Interviewer: The target is a UPF0506 domain-containing protein from Digenea, possibly just one domain of it: MQFTQTTSIFTALLMLLVVSNTERCGQLGEKCSRFYKDQLPCCWPNKCQQVDEYTGKCVTCIKTDEFCVDSSECCSKSCHLYLCT

The starting nanobody, numbered sequentially along its chain, is: QVQLQESGGGLVQPGGSLRLSCAASGSDVKYNIVGWYRQAPGKQREPVAISHVDGVIAYAEPVKGRFTISRDNAQNKVYLQMNSLKPEDTAVYYCWLRQLRPGKSSWGQGTQVTVSS

Folding the sequences together gives this model.
């Protein structure tokens, strides 16, 4: 009886985790990634600012001299040579 | 503190080549964004070539196909190979390094490149 109840709770927790992971986005200041298959995007409208080769941190806008792919990501609204200018 | 020291500048005729070197200390070039900027007289400093940590390399349009940025992680150096030089490439060239942690840029003192007949 205890094992059956424990198994059901565990299964429900796994399903909640799966649903949460597929819809979850990073809040301001949380980890994100934009370069690997296990990406964790930032919640709109936050941007993923690179902090090392593989990971980033969610910010309101990407600082000058940091990696970008689009001008709208930058605090300056300017992206040139994949750098916020 | 990161320190950057450029070398290899000089006077060259149009069509010639130069290779700039940048020796870095205080941080590993492998883990940082690195690049070369230049500033011609009376103009703003502009990026020339940027090498990102994930292997993305970008060149300013006027130098594409003529300039090549590269790294030597073992010697902690960055290079700029400049071929088919033109008078409009005349500028002071600066080595630049961006530490992703703590998010800080560092500059060399610059090396003069003069392309003149």
């Amino acid at each position: 009886m205890q094992f059956t109840q424990t198994t059901s709770i565990f299964t429900a927790l796994l399903m909640l985790l799966v649903v949460s992971n597929t819809e979850r986005c990073g809040q301001l200041g949380e980890k994100c990634s934009r370069f690997y298959k296990d990406q964790l995007p930032c919640c709109w409208p936050n941007k993923c600012q690179q902090v090392d080769e593989y990971t980033g941190k969610c910010v309101t806008c990407i600082k000058t001299d940091e990696f970008c792919v689009d001008s709208s990501e930058c605090c300056s609204k300017s992206c040139h040579l994949y750098l916020c200018t | 503190q990161v320190q950057l020291q450029e070398s290899g500048g000089g006077l060259v005729q149009p069509g010639g080549s130069l290779r700039l070197s940048c020796a870095a200390s205080g941080s590993d070039v492998k883990y940082n964004i690195v690049g070369w900027y230049r500033q011609a007289p009376g103009k703003q400093r502009e990026p020339v070539a940027i090498s990102h940590v994930d292997g993305v390399i970008a060149y300013a349009e006027p130098v594409k196909g003529r300039f090549t940025i590269s790294r030597d992680n073992a010697q902690n150096k960055v290079y700029l190979q400049m071929n088919s030089l033109k008078p409009e490439d005349t500028a002071v060239y600066y080595c630049w390094l961006r530490q992703l942690r703590p998010g800080k840029s560092s500059w060399g003192q610059g090396t003069q490149v003069t392309v003149s007949s």

Designer: All structures and outcomes here are computed predictions, not laboratory measurements.

Interviewer: The first trial is p.Ile33Asn in CDR1, where the binder's isoleucine rests against the target's Leu83. What happens?

Designer: Predicted affinity decreases, and no reliable binding pose emerges. A polar amide is probably a poor partner for leucine. The starting design stays.

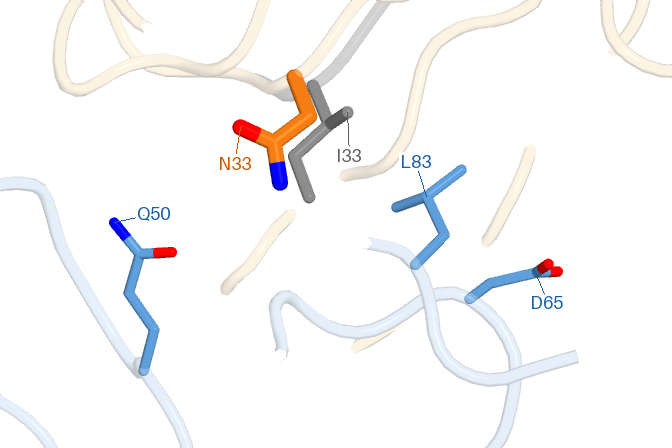
Close-up of p.Ile33Asn, with the old side chain gray, the new one orange, and the target's Gln50, Asp65 and Leu83 blue. In every panel, a dashed line is a polar contact in that particular model; only those that persist from model to model count as bonds in the text.

Interviewer: What about p.Gly103Glu in CDR3? The glycine only grazes the target's Glu66.

Designer: It comes out far ahead in the prediction and becomes the best design so far. The glutamate forms salt bridges with the target's Lys57 and Lys63, lies against Lys63 and hydrogen-bonds to Gln49. These additions apparently outweigh having the like-charged Glu66 nearby.

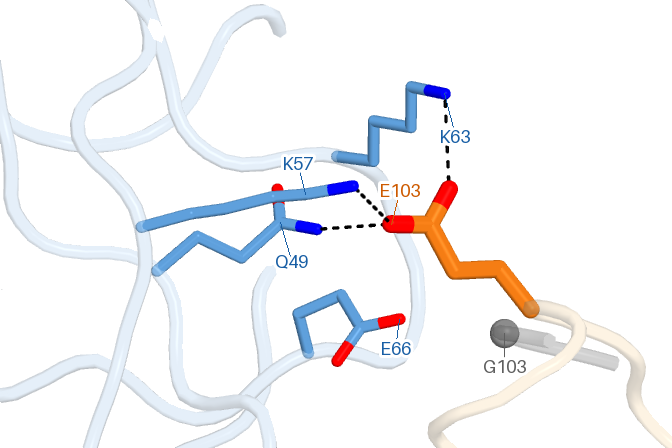
The p.Gly103Glu site with target residues Gln49, Lys57, Lys63 and Glu66.

Interviewer: On that design, p.Leu100Tyr replaces a CDR3 leucine that contacts the target's Gln50 and Val51.

Designer: Predicted affinity is much lower, so leucine stays. Tyrosine keeps Val51 but loses Gln50, while the binder's Val53 also loses Gln50 and its Arg101 loses Val51. The bulky ring may disturb how the neighboring loops sit.

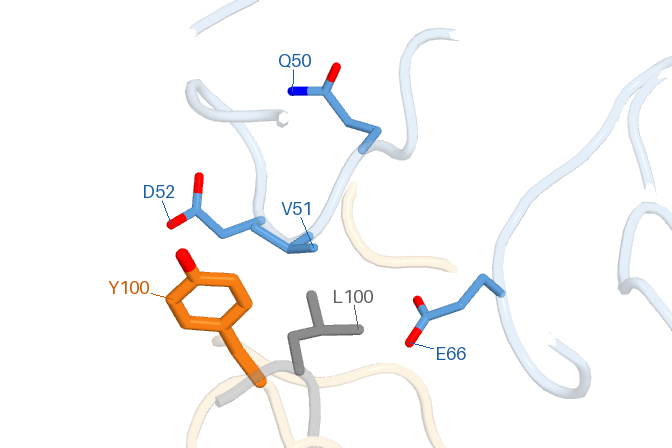
The p.Leu100Tyr site with target residues Gln50, Val51, Asp52 and Glu66.

Interviewer: And p.Val53Lys? That CDR2 valine sits against the target's Gln50.

Designer: This falls far behind in the prediction and is dropped. With no dependable pose, I can only suggest that a long, charged side chain fits badly where a compact one sat.

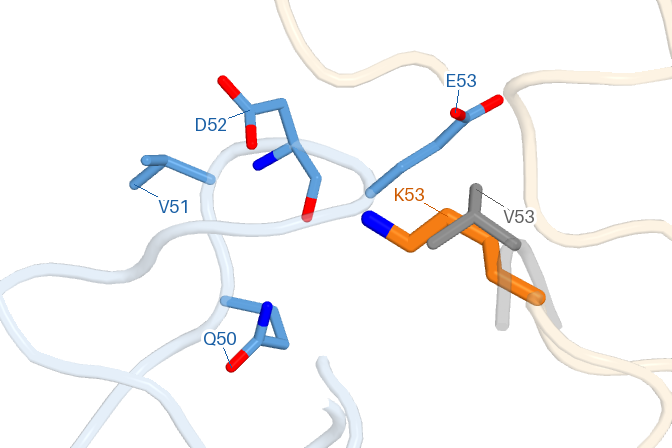
The p.Val53Lys site with target residues Gln50, Val51, Asp52 and Glu53.

Interviewer: Next is p.Tyr59Phe/p.Leu100Ile. Tyr59, in CDR2, brushes the target's Leu81, and Leu100 meets its Gln50 and Val51.

Designer: Predicted affinity decreases sharply, the pose is uncertain, and neither mutation is kept. Both look conservative, one removing a hydroxyl and the other moving a branch, but their effects cannot be separated.

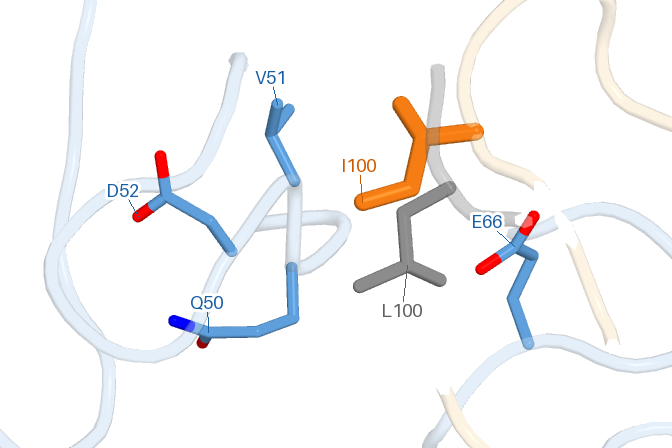
The p.Leu100Ile site with target residues Gln50, Val51, Asp52 and Glu66.

Interviewer: How does p.Ile33Leu fare, replacing the isoleucine beside the target's Leu83?

Designer: It comes out far behind in the prediction, without a trustworthy pose, so isoleucine remains. Leucine is similarly hydrophobic, which suggests that shape matters here, perhaps isoleucine's branch close to the backbone.

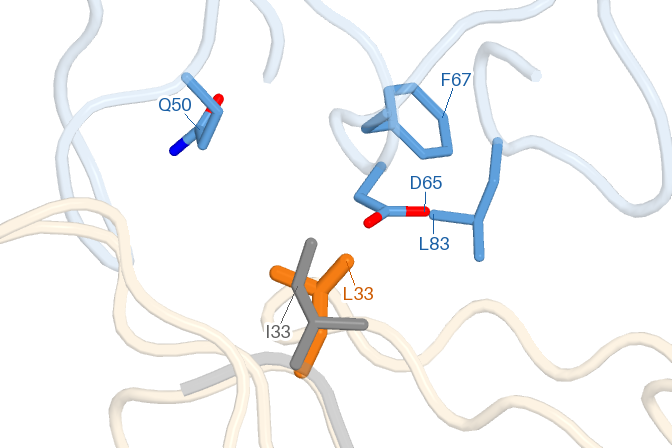
The p.Ile33Leu site with target residues Gln50, Asp65, Phe67 and Leu83.

Interviewer: Then p.Asp54Asn/p.Gln99Asp. Asp54, in CDR2, skims the target's Phe35, Gln50, Glu53 and Phe67. Gln99, in CDR3, has no consistent target contact.

Designer: Predicted affinity increases, making this the best design so far. Asn54 settles against Phe35, and the binder's Arg98 gains packing against the target's Glu66, while Asp99 has no stable contact either. Removing a negative charge near Glu53 could help, but this trial cannot assign the credit.

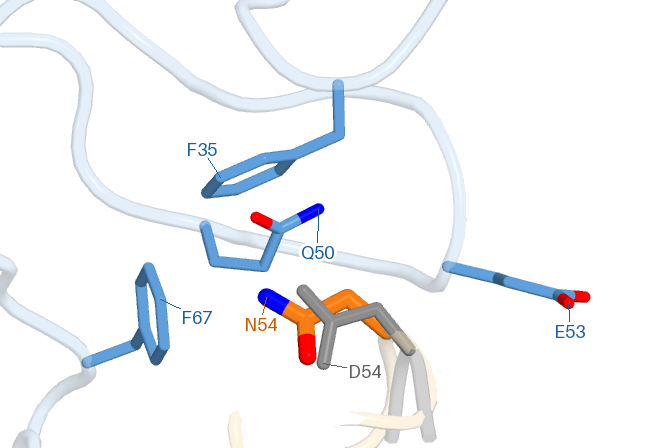
The p.Asp54Asn site with target residues Phe35, Gln50, Glu53 and Phe67.

Interviewer: Now p.Ile33Asn returns on this updated design, where Ile33 still touches the target's Leu83.

Designer: Predicted affinity is lower, and the mutation is discarded. Asn33 loses Leu83 and only just reaches the target's Asp65. The binder's Asn54 picks up Phe67, but that apparently cannot replace the lost hydrophobic contact.

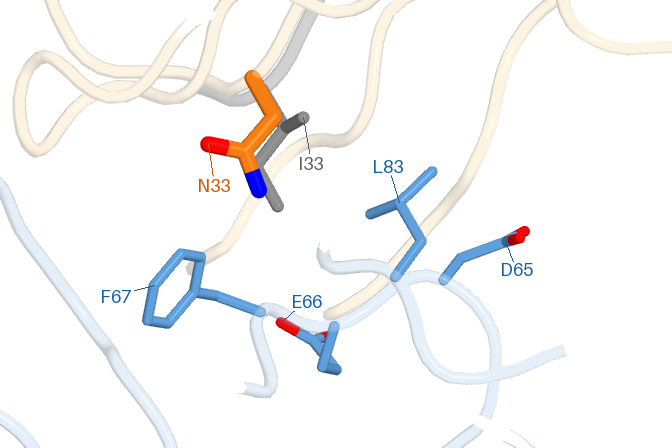
The p.Ile33Asn site with target residues Asp65, Glu66, Phe67 and Leu83.

Interviewer: What of p.Trp96Leu? This CDR3 tryptophan lies against the target's Asp65 and Leu83.

Designer: Predicted affinity decreases greatly, and tryptophan stays. No convincing pose is found, though leucine may simply be too small to span the surface that the broad ring covers.

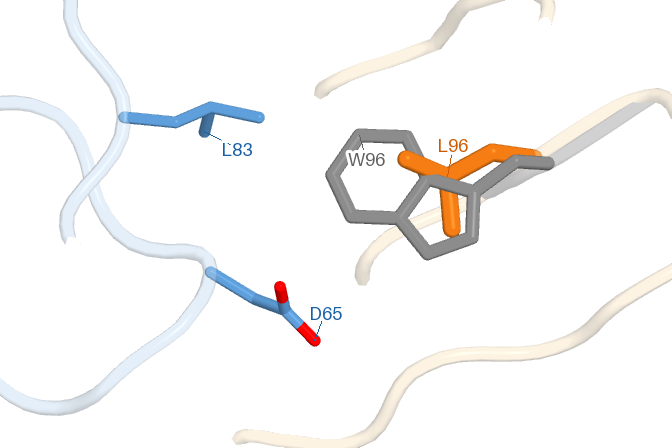
The p.Trp96Leu variant laid onto the earlier design's pose, with target residues Asp65 and Leu83.

Interviewer: Consider p.His52Ile/p.Leu100Val. His52, in CDR2, nestles against the target's Phe67, Tyr82 and Leu83 and hydrogen-bonds to the backbone of Leu81 and Tyr82. Leu100 touches the target's Val51.

Designer: The pair comes out far behind in the prediction, has no reliable pose and is set aside. Isoleucine's side chain cannot make those hydrogen bonds, and valine has less reach than leucine. Either could be responsible.

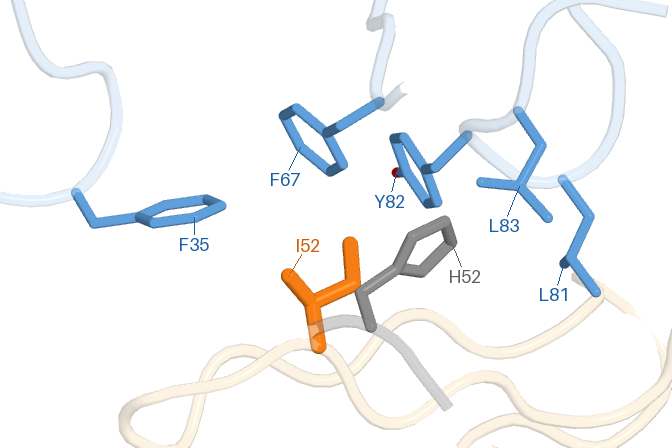
The p.His52Ile site with target residues Phe35, Phe67, Leu81, Tyr82 and Leu83.

Interviewer: And p.Ser105Val, at a CDR3 serine that hydrogen-bonds to the target's Asp65?

Designer: Predicted affinity is far lower, so serine is retained. Valine touches Asp65 but offers no hydrogen bond, and the binder's Glu103 loses its packing against the target's Lys63. Putting a nonpolar group where a hydroxyl met a carboxylate is probably costly.

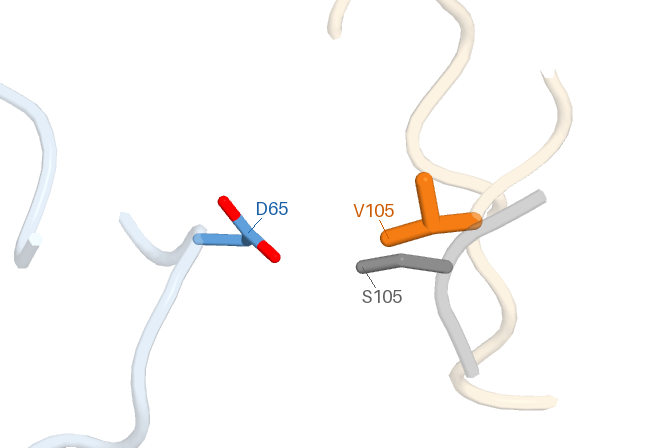
The p.Ser105Val site with target residue Asp65.

Interviewer: In p.His52Met/p.Tyr59Gln, the histidine bonded to the target's backbone changes along with the tyrosine that grazes its Leu81.

Designer: There is a large decrease in predicted affinity, and both are dropped. Methionine lacks histidine's ring and hydrogen-bonding nitrogens, which might explain it, but the pose is unresolved and Gln59 could contribute too.

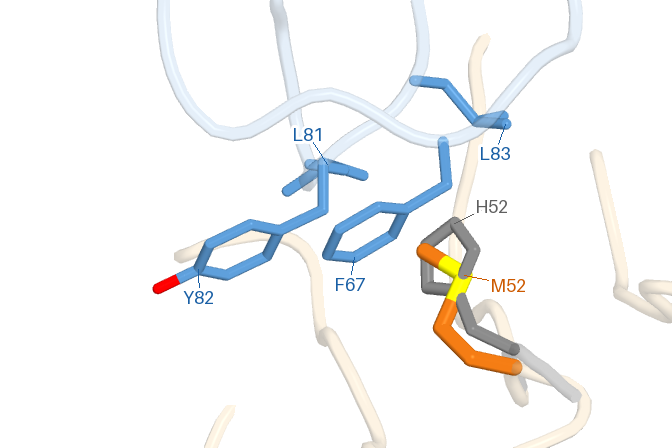
The p.His52Met change, with the variant laid onto the earlier design's pose, beside target residues Phe67, Leu81, Tyr82 and Leu83.

Interviewer: How about p.Val56Ile? That CDR2 valine leans on the target's Phe67 and Tyr82.

Designer: It comes out ahead in the prediction and is now the best design so far. Isoleucine has the same partners, so the contacts alone do not explain the gain. Its extra carbon may fill the space beside those aromatic rings more snugly.

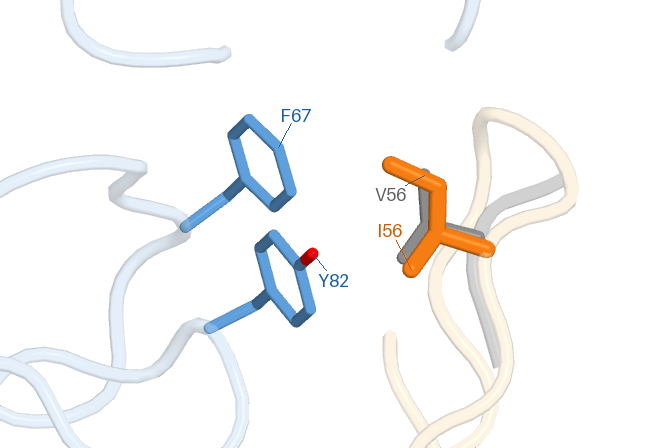
The p.Val56Ile site with target residues Phe67 and Tyr82.

Interviewer: From there, p.Leu100Ala shortens the leucine lying against the target's Gln50 and Val51.

Designer: Predicted affinity decreases, and leucine stays. Alanine keeps only Val51. Elsewhere the binder's Asn54 gains Phe35, but its His52 loses the hydrogen bond to Tyr82, its Val53 loses Glu53, and its Glu103 loses packing against Lys63. Since larger and smaller replacements both lose Gln50, leucine's size seems to suit this spot.

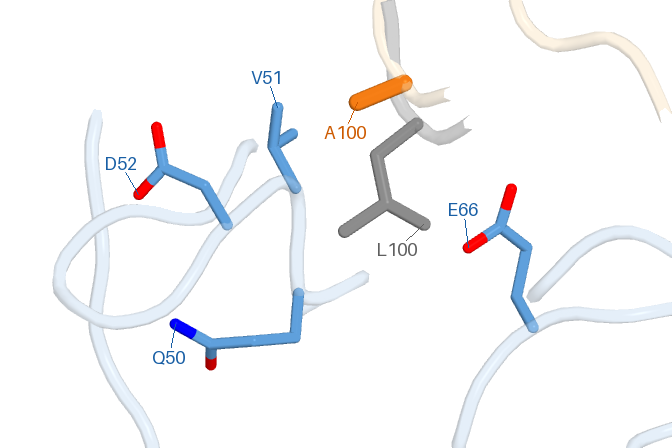
The p.Leu100Ala site with target residues Gln50, Val51, Asp52 and Glu66.

Interviewer: Take p.His52Tyr/p.Glu103Arg. His52 holds the target's backbone at Leu81 and Tyr82, while Glu103 pairs with its Lys57 and Lys63 and hydrogen-bonds to Gln49.

Designer: Predicted affinity is much lower, no credible pose appears, and neither is carried forward. Tyrosine may crowd the histidine's site, and arginine would bring positive charge toward the lysines, but the trial isolates neither effect.

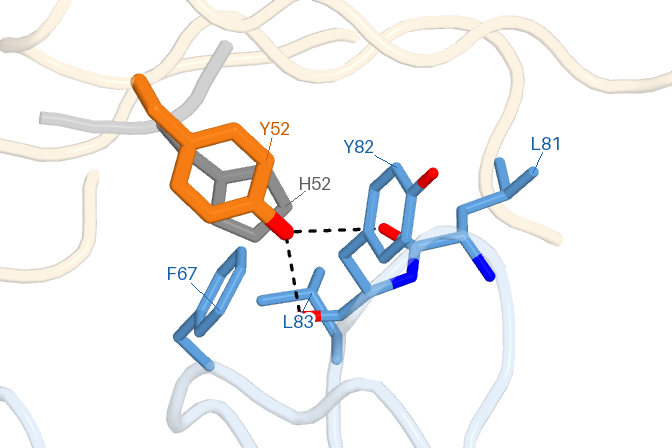
The p.His52Tyr site with target residues Phe67, Leu81, Tyr82 and Leu83.

Interviewer: What happens with p.Asn54Asp, a reversion? Here the asparagine lightly touches the target's Phe35, Gln50, Glu53 and Phe67.

Designer: It lands far behind in the prediction, so asparagine remains. Aspartate does sit against Phe35, so contact alone does not account for the loss. Repulsion from Glu53 is plausible. This suggests Asn54 contributed to the earlier paired gain, while Asp99's role remains unknown.

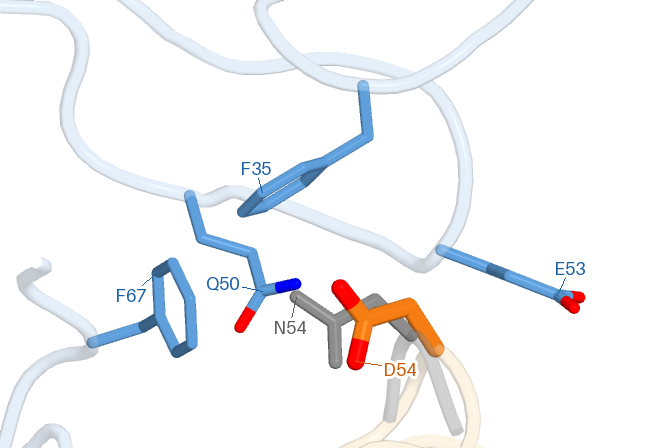
The p.Asn54Asp site with target residues Phe35, Gln50, Glu53 and Phe67.

Interviewer: Which design is best overall?

Designer: The one carrying p.Asp54Asn/p.Val56Ile/p.Gln99Asp/p.Gly103Glu. Its predicted affinity is far higher than the starting design's, and its interface is modelled with confidence. The sequence is: QVQLQESGGGLVQPGGSLRLSCAASGSDVKYNIVGWYRQAPGKQREPVAISHVNGIIAYAEPVKGRFTISRDNAQNKVYLQMNSLKPEDTAVYYCWLRDLRPEKSSWGQGTQVTVSS

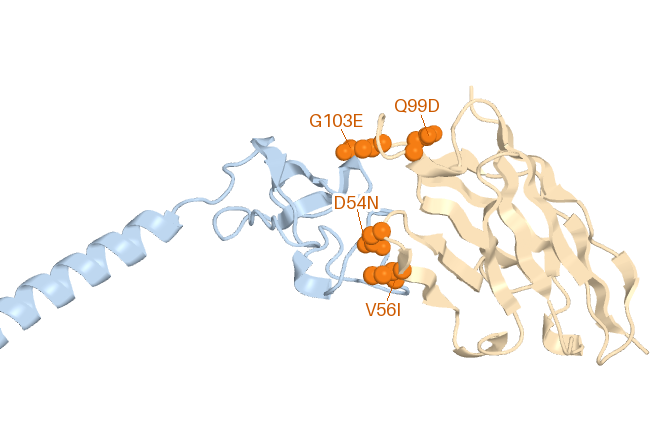
The whole final complex, with the target pale blue, the binder pale orange, and side chains that differ from the start as orange spheres.

Interviewer: What does this target want from a binder?

Designer: The predictions favor closely fitted cover over the target's Phe67, Leu81, Tyr82 and Leu83. The binder supplies it with Ile33, Ile56 and the broad Trp96, alongside Pro47, Ile50 and Ala58, which were not varied. His52 adds hydrogen bonds to the target's backbone, though it was only ever replaced together with another residue.

Around that patch, they favor complementary polar groups on the binder: Glu103 for the target's Lys57, Lys63 and Gln49, the Ser105 hydroxyl for Asp65, and the untested Arg98 and Arg101 for Glu66 and Asp52 respectively. Near the target's Gln50, Val51 and Glu53, they prefer the binder's Leu100, compact Val53 and neutral Asn54.

They argue against aspartate at binder position 54, lysine at 53, valine at 105, shrinking Trp96, resizing Leu100, and replacing Ile33, even with something as similar as leucine.